Side-chain changes in an antibody Fv against a PqqD family protein

The target is a PqqD family protein from Thermoprotei: MSEEHTADTGAKSRYEEIRALKPLRQGTFLGEEGEKFYVAKSEEEVYELSPLAYYIWLLCDGEHTVEDVANTISSEVNMPLEDIVEPLVEVLESLHGAQLVVY

The starting binder, with VH and VL each numbered sequentially: VH: EVQLVESGGGLVQPGGSLRLSCAASGFTFSDYYMNWVRQAPGKGLEWVGQIRIKSKGYTTHYAESVKGRFTISRDDSKNSLYLQMNSLKTEDTAVYYCARQEYFRTGSIDYWGQGTTVTVSS VL: DIVMTQTPLSLSVTPGQPASISCKSSQSPRSVDAFRSINWVLQKPGQSPQRLIYEASKRSSGVPDRFSGSGSGTDFTLKISRVEAEDVGVYYCMQSSSPITFGQGTKLEIK

Predicted complex (target, then binder):
């Protein structure tokens, strides 16, 4: 029960740090092939996103908080918010690290 | 508490058919993608195919080696996954595993059944 | 299809010594979250497979902390800090994007 069901303490802490921020996506969507989505940050940097990463990237419109995004996902996939927070933060941090979202 | 129990394996001649079942319990079956994975004697794991959930249209995907011969289905009211195998070949001889996939949070196969053995032999 | 290439395919280790298994993915090195699909699976003799590591580095429930996963881009590693007799079996890396693909497996034996 411990590691798989326990939210990463880093992810929950990070969520509390960013929940009120309004992430804004960066880059240009180039297209999809299969279950891969391609976003160009520049002519030299094209990134591949999973379907989940692309979905979250699209929700990052600069007008909705991270908490708003979490609630939207929870409602759309019919899962409790506590099950959404960890994967959302992990994907947002990956997108942020690639500079595909800014806070 | 998550359990996946495969059944329906047996001995069949080349060209024959067999239907495998997987009974699921201990979780909300309808929320998970389900997969079949097989393992030929002395060989590694090989993915056979996947069926998605109702909200994704119950779409199926198959390994090229079985496409056109195998059909995956599910009955969410019975918590059951099925594999219909037609036109069986000796290379289909394997242990067949039912595997649950958590499609949203991790995207990983997190639970495996015990397997059921299919032997295709003259 | 994404090809997962494991090395070595066989490993013989003295108890108490470390072991390391490499897995290389044919996926794009510029994937934002490809690591989320990377899993390590152990199949002990006579048993069905069981997940050890998910999201490249997270241990499944009940997996001892002597197992660790790491990796970035296309290169992933499973390490066992001190091999024990109960660790024998075949280790597979896999990626869970459709279509799901497995490495060839690495058989771990005790010397």
């Amino acid at each position: 029960m411990s590691e798989e069901h326990t939210a990463d303490t880093g992810a929950k802490s990070r969520y509390e740090e960013i929940r009120a921020l309004k992430p804004l996506r960066q880059g240009t969507f180039l297209g999809e092939e299969g279950e891969k989505f391609y976003v160009a940050k520049s002519e030299e940097e094209v990134y591949e996103l999973s379907p989940l990463a692309y979905y979250i990237w699209l929700l990052c419109d600069g007008e909705h908080t991270v908490e708003d995004v979490a609630n939207t996902i929870s409602s759309e996939v019919n899962m409790p918010l506590e099950d959404i927070v960890e994967p959302l933060v992990e994907v947002l941090e990956s997108l942020h690290g690639a500079q595909l979202v800014v806070y | 508490e998550v359990q996946l129990v495969e059944s329906g394996g047996g001995l069949v001649q080349p060209g024959g058919s067999l239907r495998l079942s997987c009974a699921a319990s201990g979780f909300t079956f309808s929320d998970y993608y389900m997969n079949w994975v097989r393992q030929a004697p002395g060989k590694g794991l090989e993915w056979v195919g996947q069926i998605r959930i109702k909200s994704k249209g119950y779409t199926t995907h198959y390994a090229e080696s079985v496409k056109g011969r195998f059909t995956i289905s599910r009955d969410d009211s019975k918590n059951s996954l099925y594999l219909q195998m037609n036109s069986l070949k000796t290379e289909d001889t394997a242990v067949y595993y039912c595997a649950r996939q958590e499609y949203f949070r991790t995207g990983s196969i997190d639970y495996w059944g015990q397997g059921t053995t299919v032997t295709v032999s003259s | 299809d994404i090809v997962m290439t494991q090395t070595p395919l066989s490993l013989s280790v003295t108890p108490g010594q470390p072991a390391s298994i490499s897995c290389k993915s044919s996926q794009s090195p510029r994937s934002v979250d490809a690591f989320r699909s990377i899993n390590w699976v152990l199949q002990k003799p006579g048993q069905s497979p069981q997940r050890l590591i998910y999201e490249a580095s997270k241990r499944s429930s009940g997996v001892p902390d002597r197992f660790s996963g790491s990796g970035s881009g296309t290169d992933f590693t499973l390490k066992i800090s001190r091999v024990e007799a109960e660790d024998v079996g075949v280790y597979y890396c896999m990626q869970s994007s459709s279509p799901i693909t497995f490495g060839q497996g690495t058989k771990l034996e005790i010397k």

All structures and effects on binding described here are computed predictions, not laboratory measurements.

Step 1. Problem: VH Y103, in CDR-H3, has no steady contact with the target, and VL S28, in CDR-L1, grazes target E48. True or false: with VH Y103W and VL S28T, the binder is predicted to bind less well than the starting design. Solution: True, far less well. The variant cannot be placed reliably on the target. Tryptophan may be too bulky here, but the two changes cannot be judged separately. The starting design remains the working design.

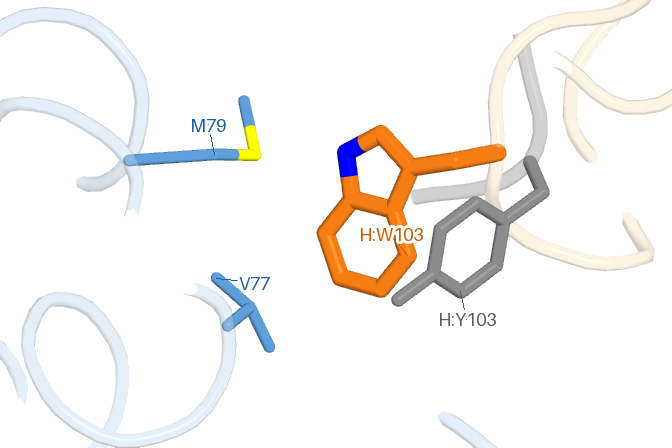
VH Y103W laid onto the earlier pose near target V77 and M79, with the old side chain gray, the new one orange and target residues blue. Dashes in these pictures mark polar contacts in a single prediction; the description keeps to bonds found in a majority of the models.

Step 2. Problem: VH R105, in CDR-H3, rests against target M79 and forms a salt bridge with target E86. Could VH R105L give the binder a tighter hold? Solution: Yes, the predicted hold is tighter. Leucine gives up the salt bridge and meets target M79 and I84, a nonpolar patch that probably suits it better than arginine. The binder shifts: VH F104 leaves those residues, while VL F35 and S57 reach target H5 and T6. The change is kept.

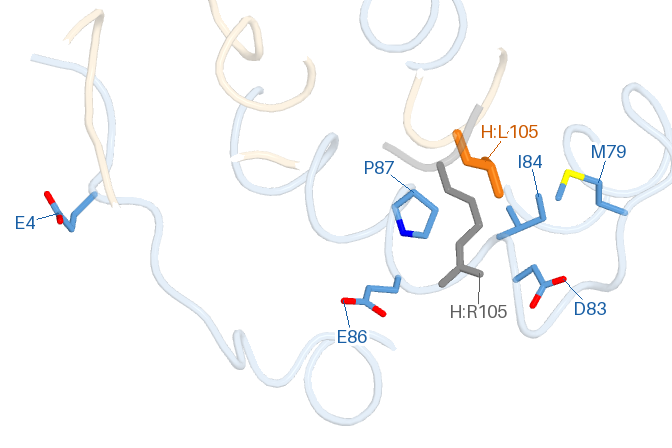
VH R105L with target M79, I84 and E86.

Step 3. Problem: Neither VH G107, in CDR-H3, nor VL S37, in CDR-L1, touches the target consistently. Would VH G107I with VL S37F hurt how the binder sticks? Solution: No, it should actually help. VH I107 lies against target P51, as VH F104 now does, and VL F37 covers target E35, K36 and S50. The larger side chains probably fill empty space, though neither can be credited alone. Both join the working design.

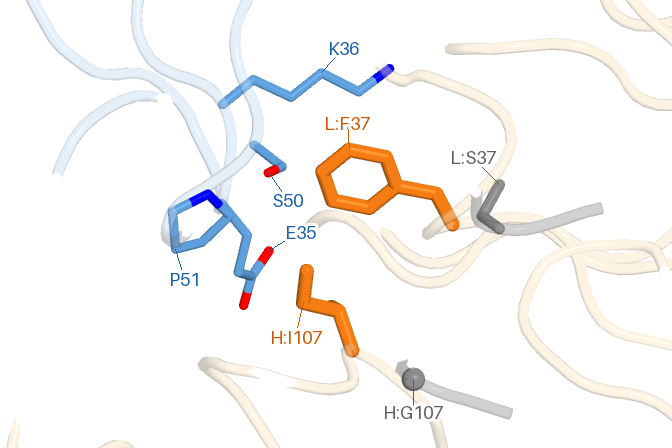
VH G107I and VL S37F with target E35, K36, S50 and P51.

Step 4. Problem: VH L105 now touches target L52 and M79, and VL S98, in CDR-L3, hydrogen-bonds to target E35. True or false: VH L105V with VL S98G weakens predicted binding. Solution: False; it stays about the same. Valine keeps target L52 but loses M79, and glycine only brushes target G34 and E35. Gains elsewhere, including a hydrogen bond from VL S31 to the backbone of target E48, may compensate. Neither change is kept.

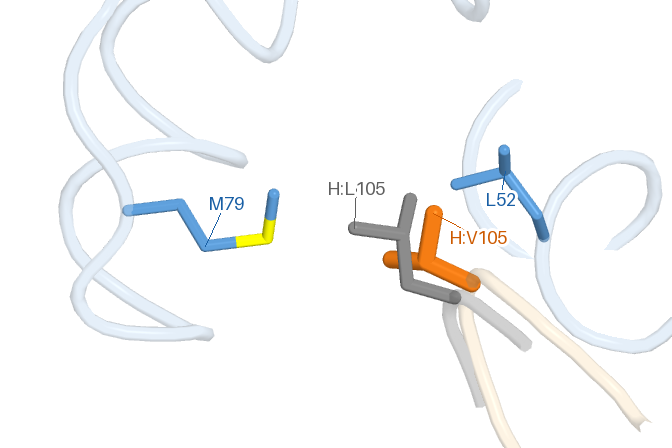
VH L105V with target L52 and M79.

Step 5. Problem: In CDR-L1, VL V32 nestles among target Y47, L49, S94 and L95 and pairs backbone to backbone with target E48. VL F35 skims target E90. Could VL V32L with VL F35T tighten the hold? Solution: No, the modelled hold is looser. Leucine keeps the backbone bond but loses target Y47, and threonine finds no lasting partner. The niche between the target's strand and helix may fit valine better, although the threonine could also matter. The working design stands.

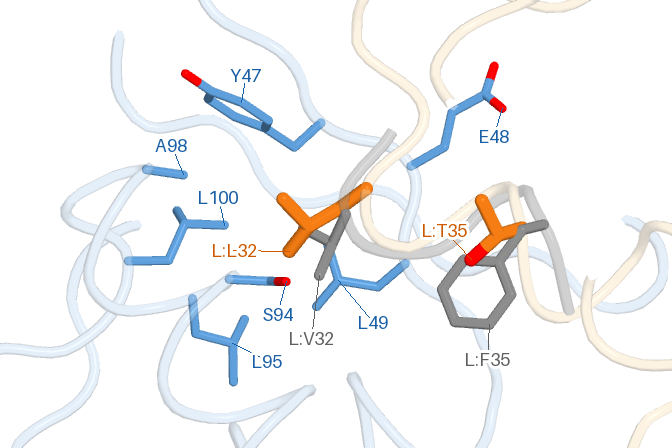
VL V32L and F35T with target Y47, E48, L49, S94 and L95.

Step 6. Problem: VH Q101, in CDR-H3, makes only glancing contact with target E35. Would VH Q101Y hurt binding? Solution: Yes, it is predicted to hurt. Tyrosine engages target E35 no better, and VL R36 loses its salt bridge to target E90. The ring may disturb the neighboring loops without adding anything in return. The change is dropped.

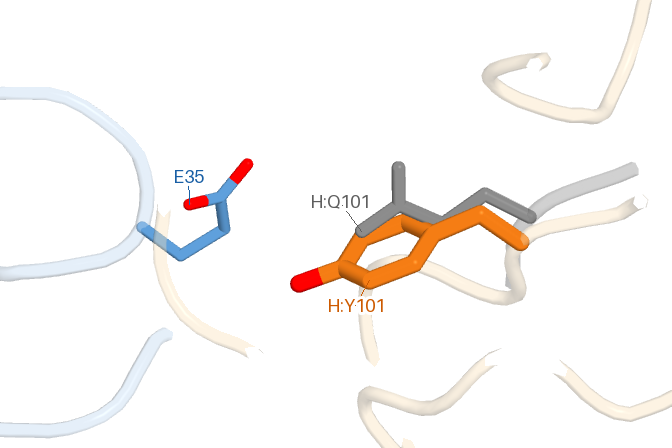
VH Q101Y with target E35.

Step 7. Problem: VH Y103 now just reaches target P51. True or false: with VH Y103V, the binder is expected to bind less well than the working design. Solution: False; it should bind about as well. Valine makes the same faint contact, which suggests that the aromatic ring contributes little here. The working design retains tyrosine.

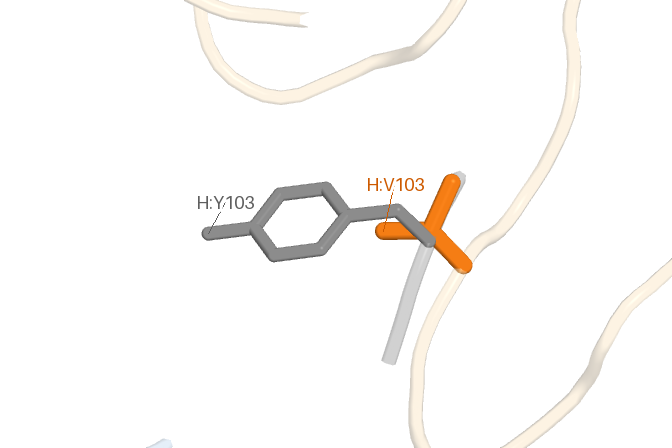
VH Y103V, with no target residue near enough to be drawn.

Step 8. Problem: VL V32 sits against target Y47, L49, S94 and L95, while VL S57, in CDR-L2, now has no regular contact. Could VL V32S with VL S57W give a firmer grip? Solution: No, the predicted grip is far looser, and no dependable binding position emerges. A small, polar serine probably leaves the largely hydrophobic niche poorly filled, though the bulky tryptophan may also interfere. Neither change carries forward.

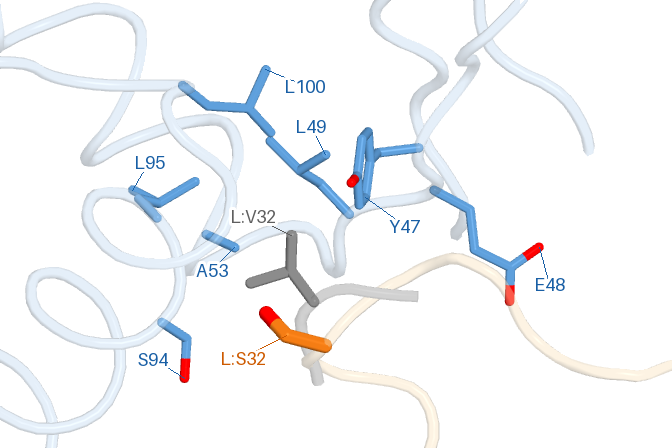
VL V32S laid onto the earlier pose, with target Y47, L49, S94 and L95.

Step 9. Problem: VH R52, in CDR-H2, forms salt bridges with target E32 and E35 and hydrogen-bonds to the backbone of target G34. VL P29, in CDR-L1, has no stable contact. Would VH R52K with VL P29R hurt how the binder sticks? Solution: No, it is predicted to help. Lysine keeps only the bridge to target E35, and VL R29 gains no steady partner, so the contacts do not explain the improvement. Both changes enter the working design.

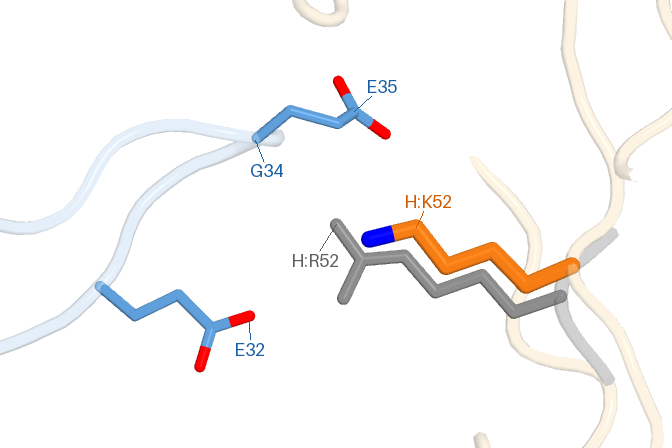
VH R52K with target E32, G34 and E35.

Step 10. Problem: VL D33, in CDR-L1, hydrogen-bonds to the side chain and backbone of target S50, and VL F37 covers target E35, K36 and S50. True or false: VL D33L with VL F37M lowers predicted binding. Solution: True, by a large margin. The binder's placement becomes uncertain. A leucine side chain cannot make aspartate's hydrogen bonds, and flexible methionine may replace the flat ring poorly; either could be responsible. Both changes are set aside.

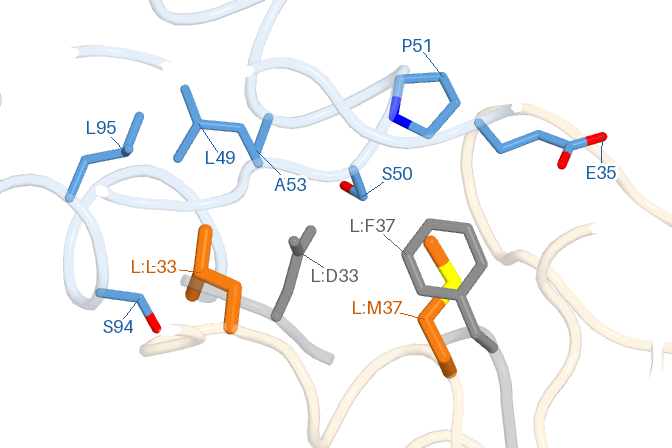
VL D33L and F37M with target E35, L49, S50 and P51.

Step 11. Problem: In the current working design, VH Y103 leans on target E35 and P51. Could VH Y103I tighten the hold? Solution: No, the computed hold stays similar. Isoleucine only grazes target P51, while VH K56 gains a salt bridge to target E32. As with valine, the ring appears dispensable. The working design is unchanged.

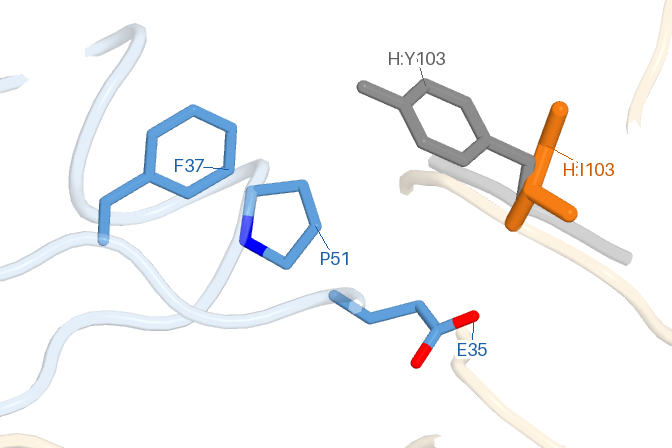
VH Y103I with target E35, F37 and P51.

Step 12. Problem: VL S31 lightly touches target E48, and its neighbor VL V32 fills the niche beside target Y47 while bonding to the E48 backbone. Would VL S31G with VL V32F hurt binding? Solution: Yes, it is predicted to hurt badly. Glycine keeps the light touch and phenylalanine still meets target Y47, L49, S94 and L95, but its backbone bond is gone. VH K52 also trades its bridge to target E35 for a hydrogen bond to target G34. The large ring may push the loop off the target's strand, and glycine may loosen it further. Neither is kept.

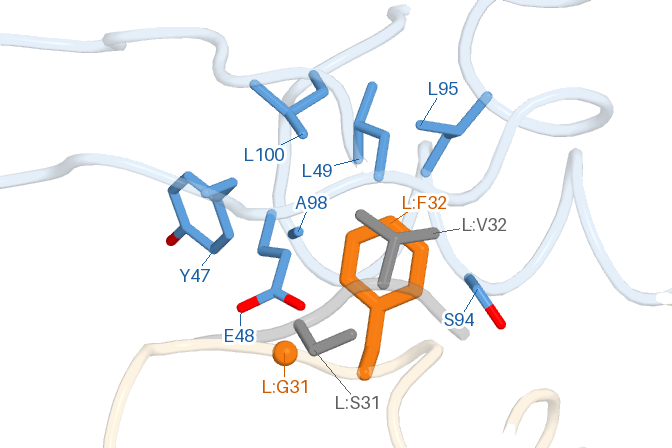
VL S31G and V32F with target Y47, E48, L49, S94 and L95.

Step 13. Problem: VL F35 now rests on target E90, in a helix. True or false: with VL F35P, the binder is predicted to bind less well. Solution: False; it should bind about equally well. Proline makes no lasting contact, while VL R59 picks up target E4. The ring's contact with target E90 therefore seems to matter little. Phenylalanine stays in the working design.

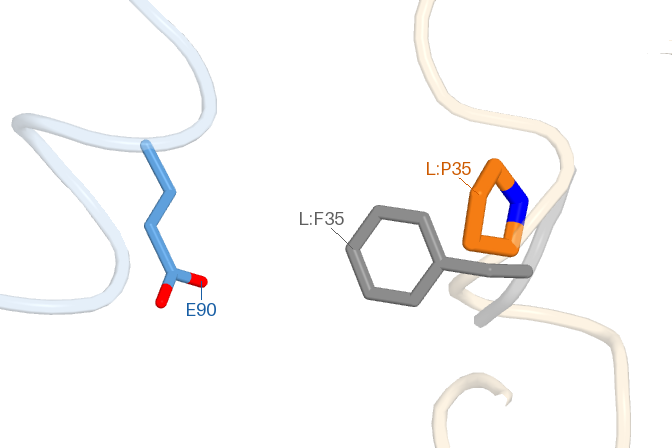
VL F35P with target E90.

Step 14. Problem: VH I107 lies against target P51, and VL R36, in CDR-L1, forms a salt bridge with target E90. Could VH I107R with VL R36Y strengthen the hold? Solution: No, the expected hold is much weaker, with no trustworthy arrangement of the complex. Tyrosine cannot supply the salt bridge, and arginine puts a long, charged side chain where a nonpolar one met proline. Either might account for the loss, and both are discarded.

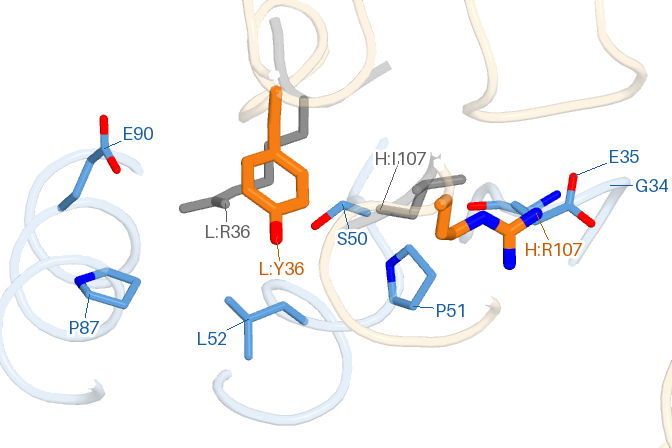
VH I107R and VL R36Y laid onto the earlier pose, with target E35, P51, L52 and E90.

Step 15. Problem: VL R30, in CDR-L1, lies along target E45 and Y47 and hydrogen-bonds to the backbones of target E44 and E48. VL S98 has a backbone hydrogen bond to target E35. Would VL R30Y with VL S98V hurt how the binder sticks? Solution: Yes, it is expected to hurt. Tyrosine keeps target Y47 and E48 but loses E44 and E45, and valine lets go of target E35. VH F104 and I107 also leave target P51, although VL R36 gains contacts. Arginine probably suits this acidic stretch better, but valine may share the blame. The working design stands.

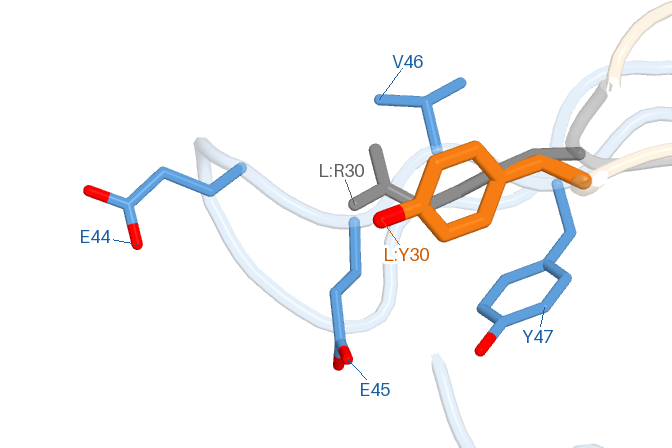
VL R30Y with target E44, E45, V46 and Y47.

Step 16. Problem: VL R36 pairs with target E90, and VL F37 spans target E35, K36 and S50. True or false: VL R36G with VL F37G weakens modelled binding. Solution: True, greatly. Neither glycine holds a contact, the binder shifts, and VL D33 loses its bond to the backbone of target S50. Adjacent glycines probably make the loop more flexible as well as removing charge and contact surface. Neither change is adopted.

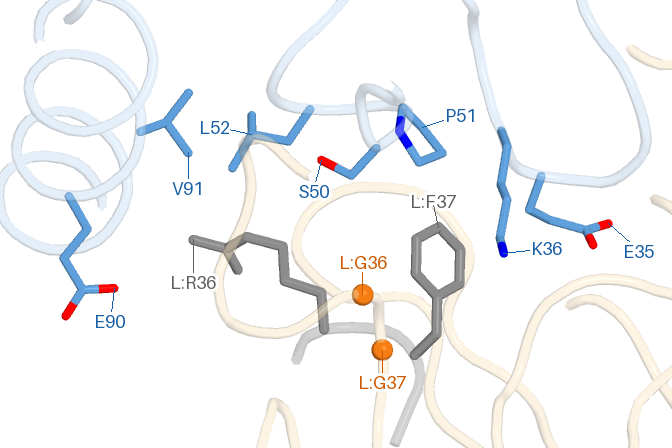
VL R36G and F37G with target E35, K36, S50 and E90.

Step 17. Problem: VL S98 reaches target E35 through a backbone hydrogen bond. Could VL S98H alone give a tighter hold? Solution: No, the predicted hold is looser. The backbone bond moves to target K36. VL R36 gains target S50 and L52, but VH I107 loses target P51, VL F37 loses target K36, and VL D33 fits less closely against target S50. Histidine may be too large to sit here without displacing its neighbors. Serine is retained.

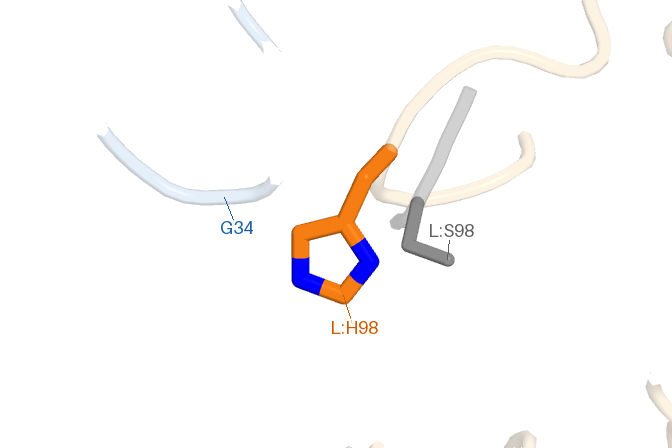
VL S98H near target G34, with the old binder laid onto the new pose.

The best design overall is the working design from step 9, carrying VH R52K, R105L and G107I with VL P29R and S37F. It is predicted to bind far better than the starting design, with moderate confidence in the modelled interface.

Its sequence is: VH: EVQLVESGGGLVQPGGSLRLSCAASGFTFSDYYMNWVRQAPGKGLEWVGQIKIKSKGYTTHYAESVKGRFTISRDDSKNSLYLQMNSLKTEDTAVYYCARQEYFLTISIDYWGQGTTVTVSS VL: DIVMTQTPLSLSVTPGQPASISCKSSQSRRSVDAFRFINWVLQKPGQSPQRLIYEASKRSSGVPDRFSGSGSGTDFTLKISRVEAEDVGVYYCMQSSSPITFGQGTKLEIK

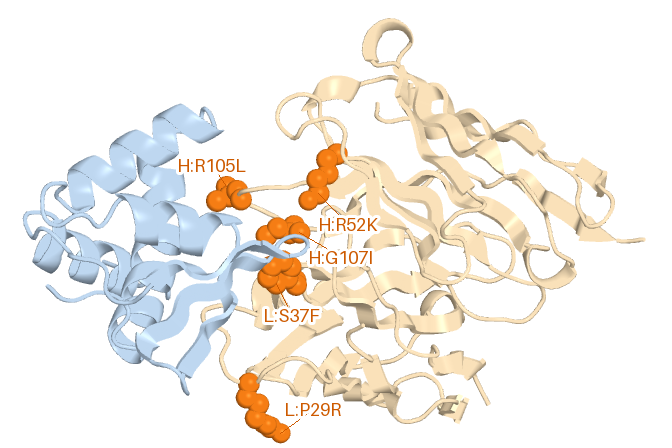
The whole final complex, with the target pale blue, the binder pale orange and side chains that differ from the start as orange spheres.

Against this target, the predictions favor a CDR-L1 that pairs with the backbone of target E48 through VL R30 and V32. They favor arginine at VL 30 beside acidic target E44 and E45, compact valine at VL 32 between strand and helix, aspartate at VL 33 to hydrogen-bond with target S50, a positive charge at VL 36 for target E90, and an aromatic ring at VL 37. These preferences are inferred from paired changes, so each position's share is uncertain.

On the heavy chain, the predictions favor hydrophobic side chains at VH 104, 105 and 107 over the patch formed by target P51, L52, Y55, V77 and M79. The clearest evidence is for leucine over arginine at VH 105. Target E35 is met by a positive charge at VH 52 and a small residue at VL 98.

VH 103 tolerates valine or isoleucine and VL 35 tolerates proline, with no predicted gain. The predictions argue against tyrosine at VH 101 and larger side chains at VL 98. They also disfavor combinations that make VL 32 bulkier or polar, put tryptophan at VH 103 or arginine at VH 107, or remove the charge at VL 33 or VL 36.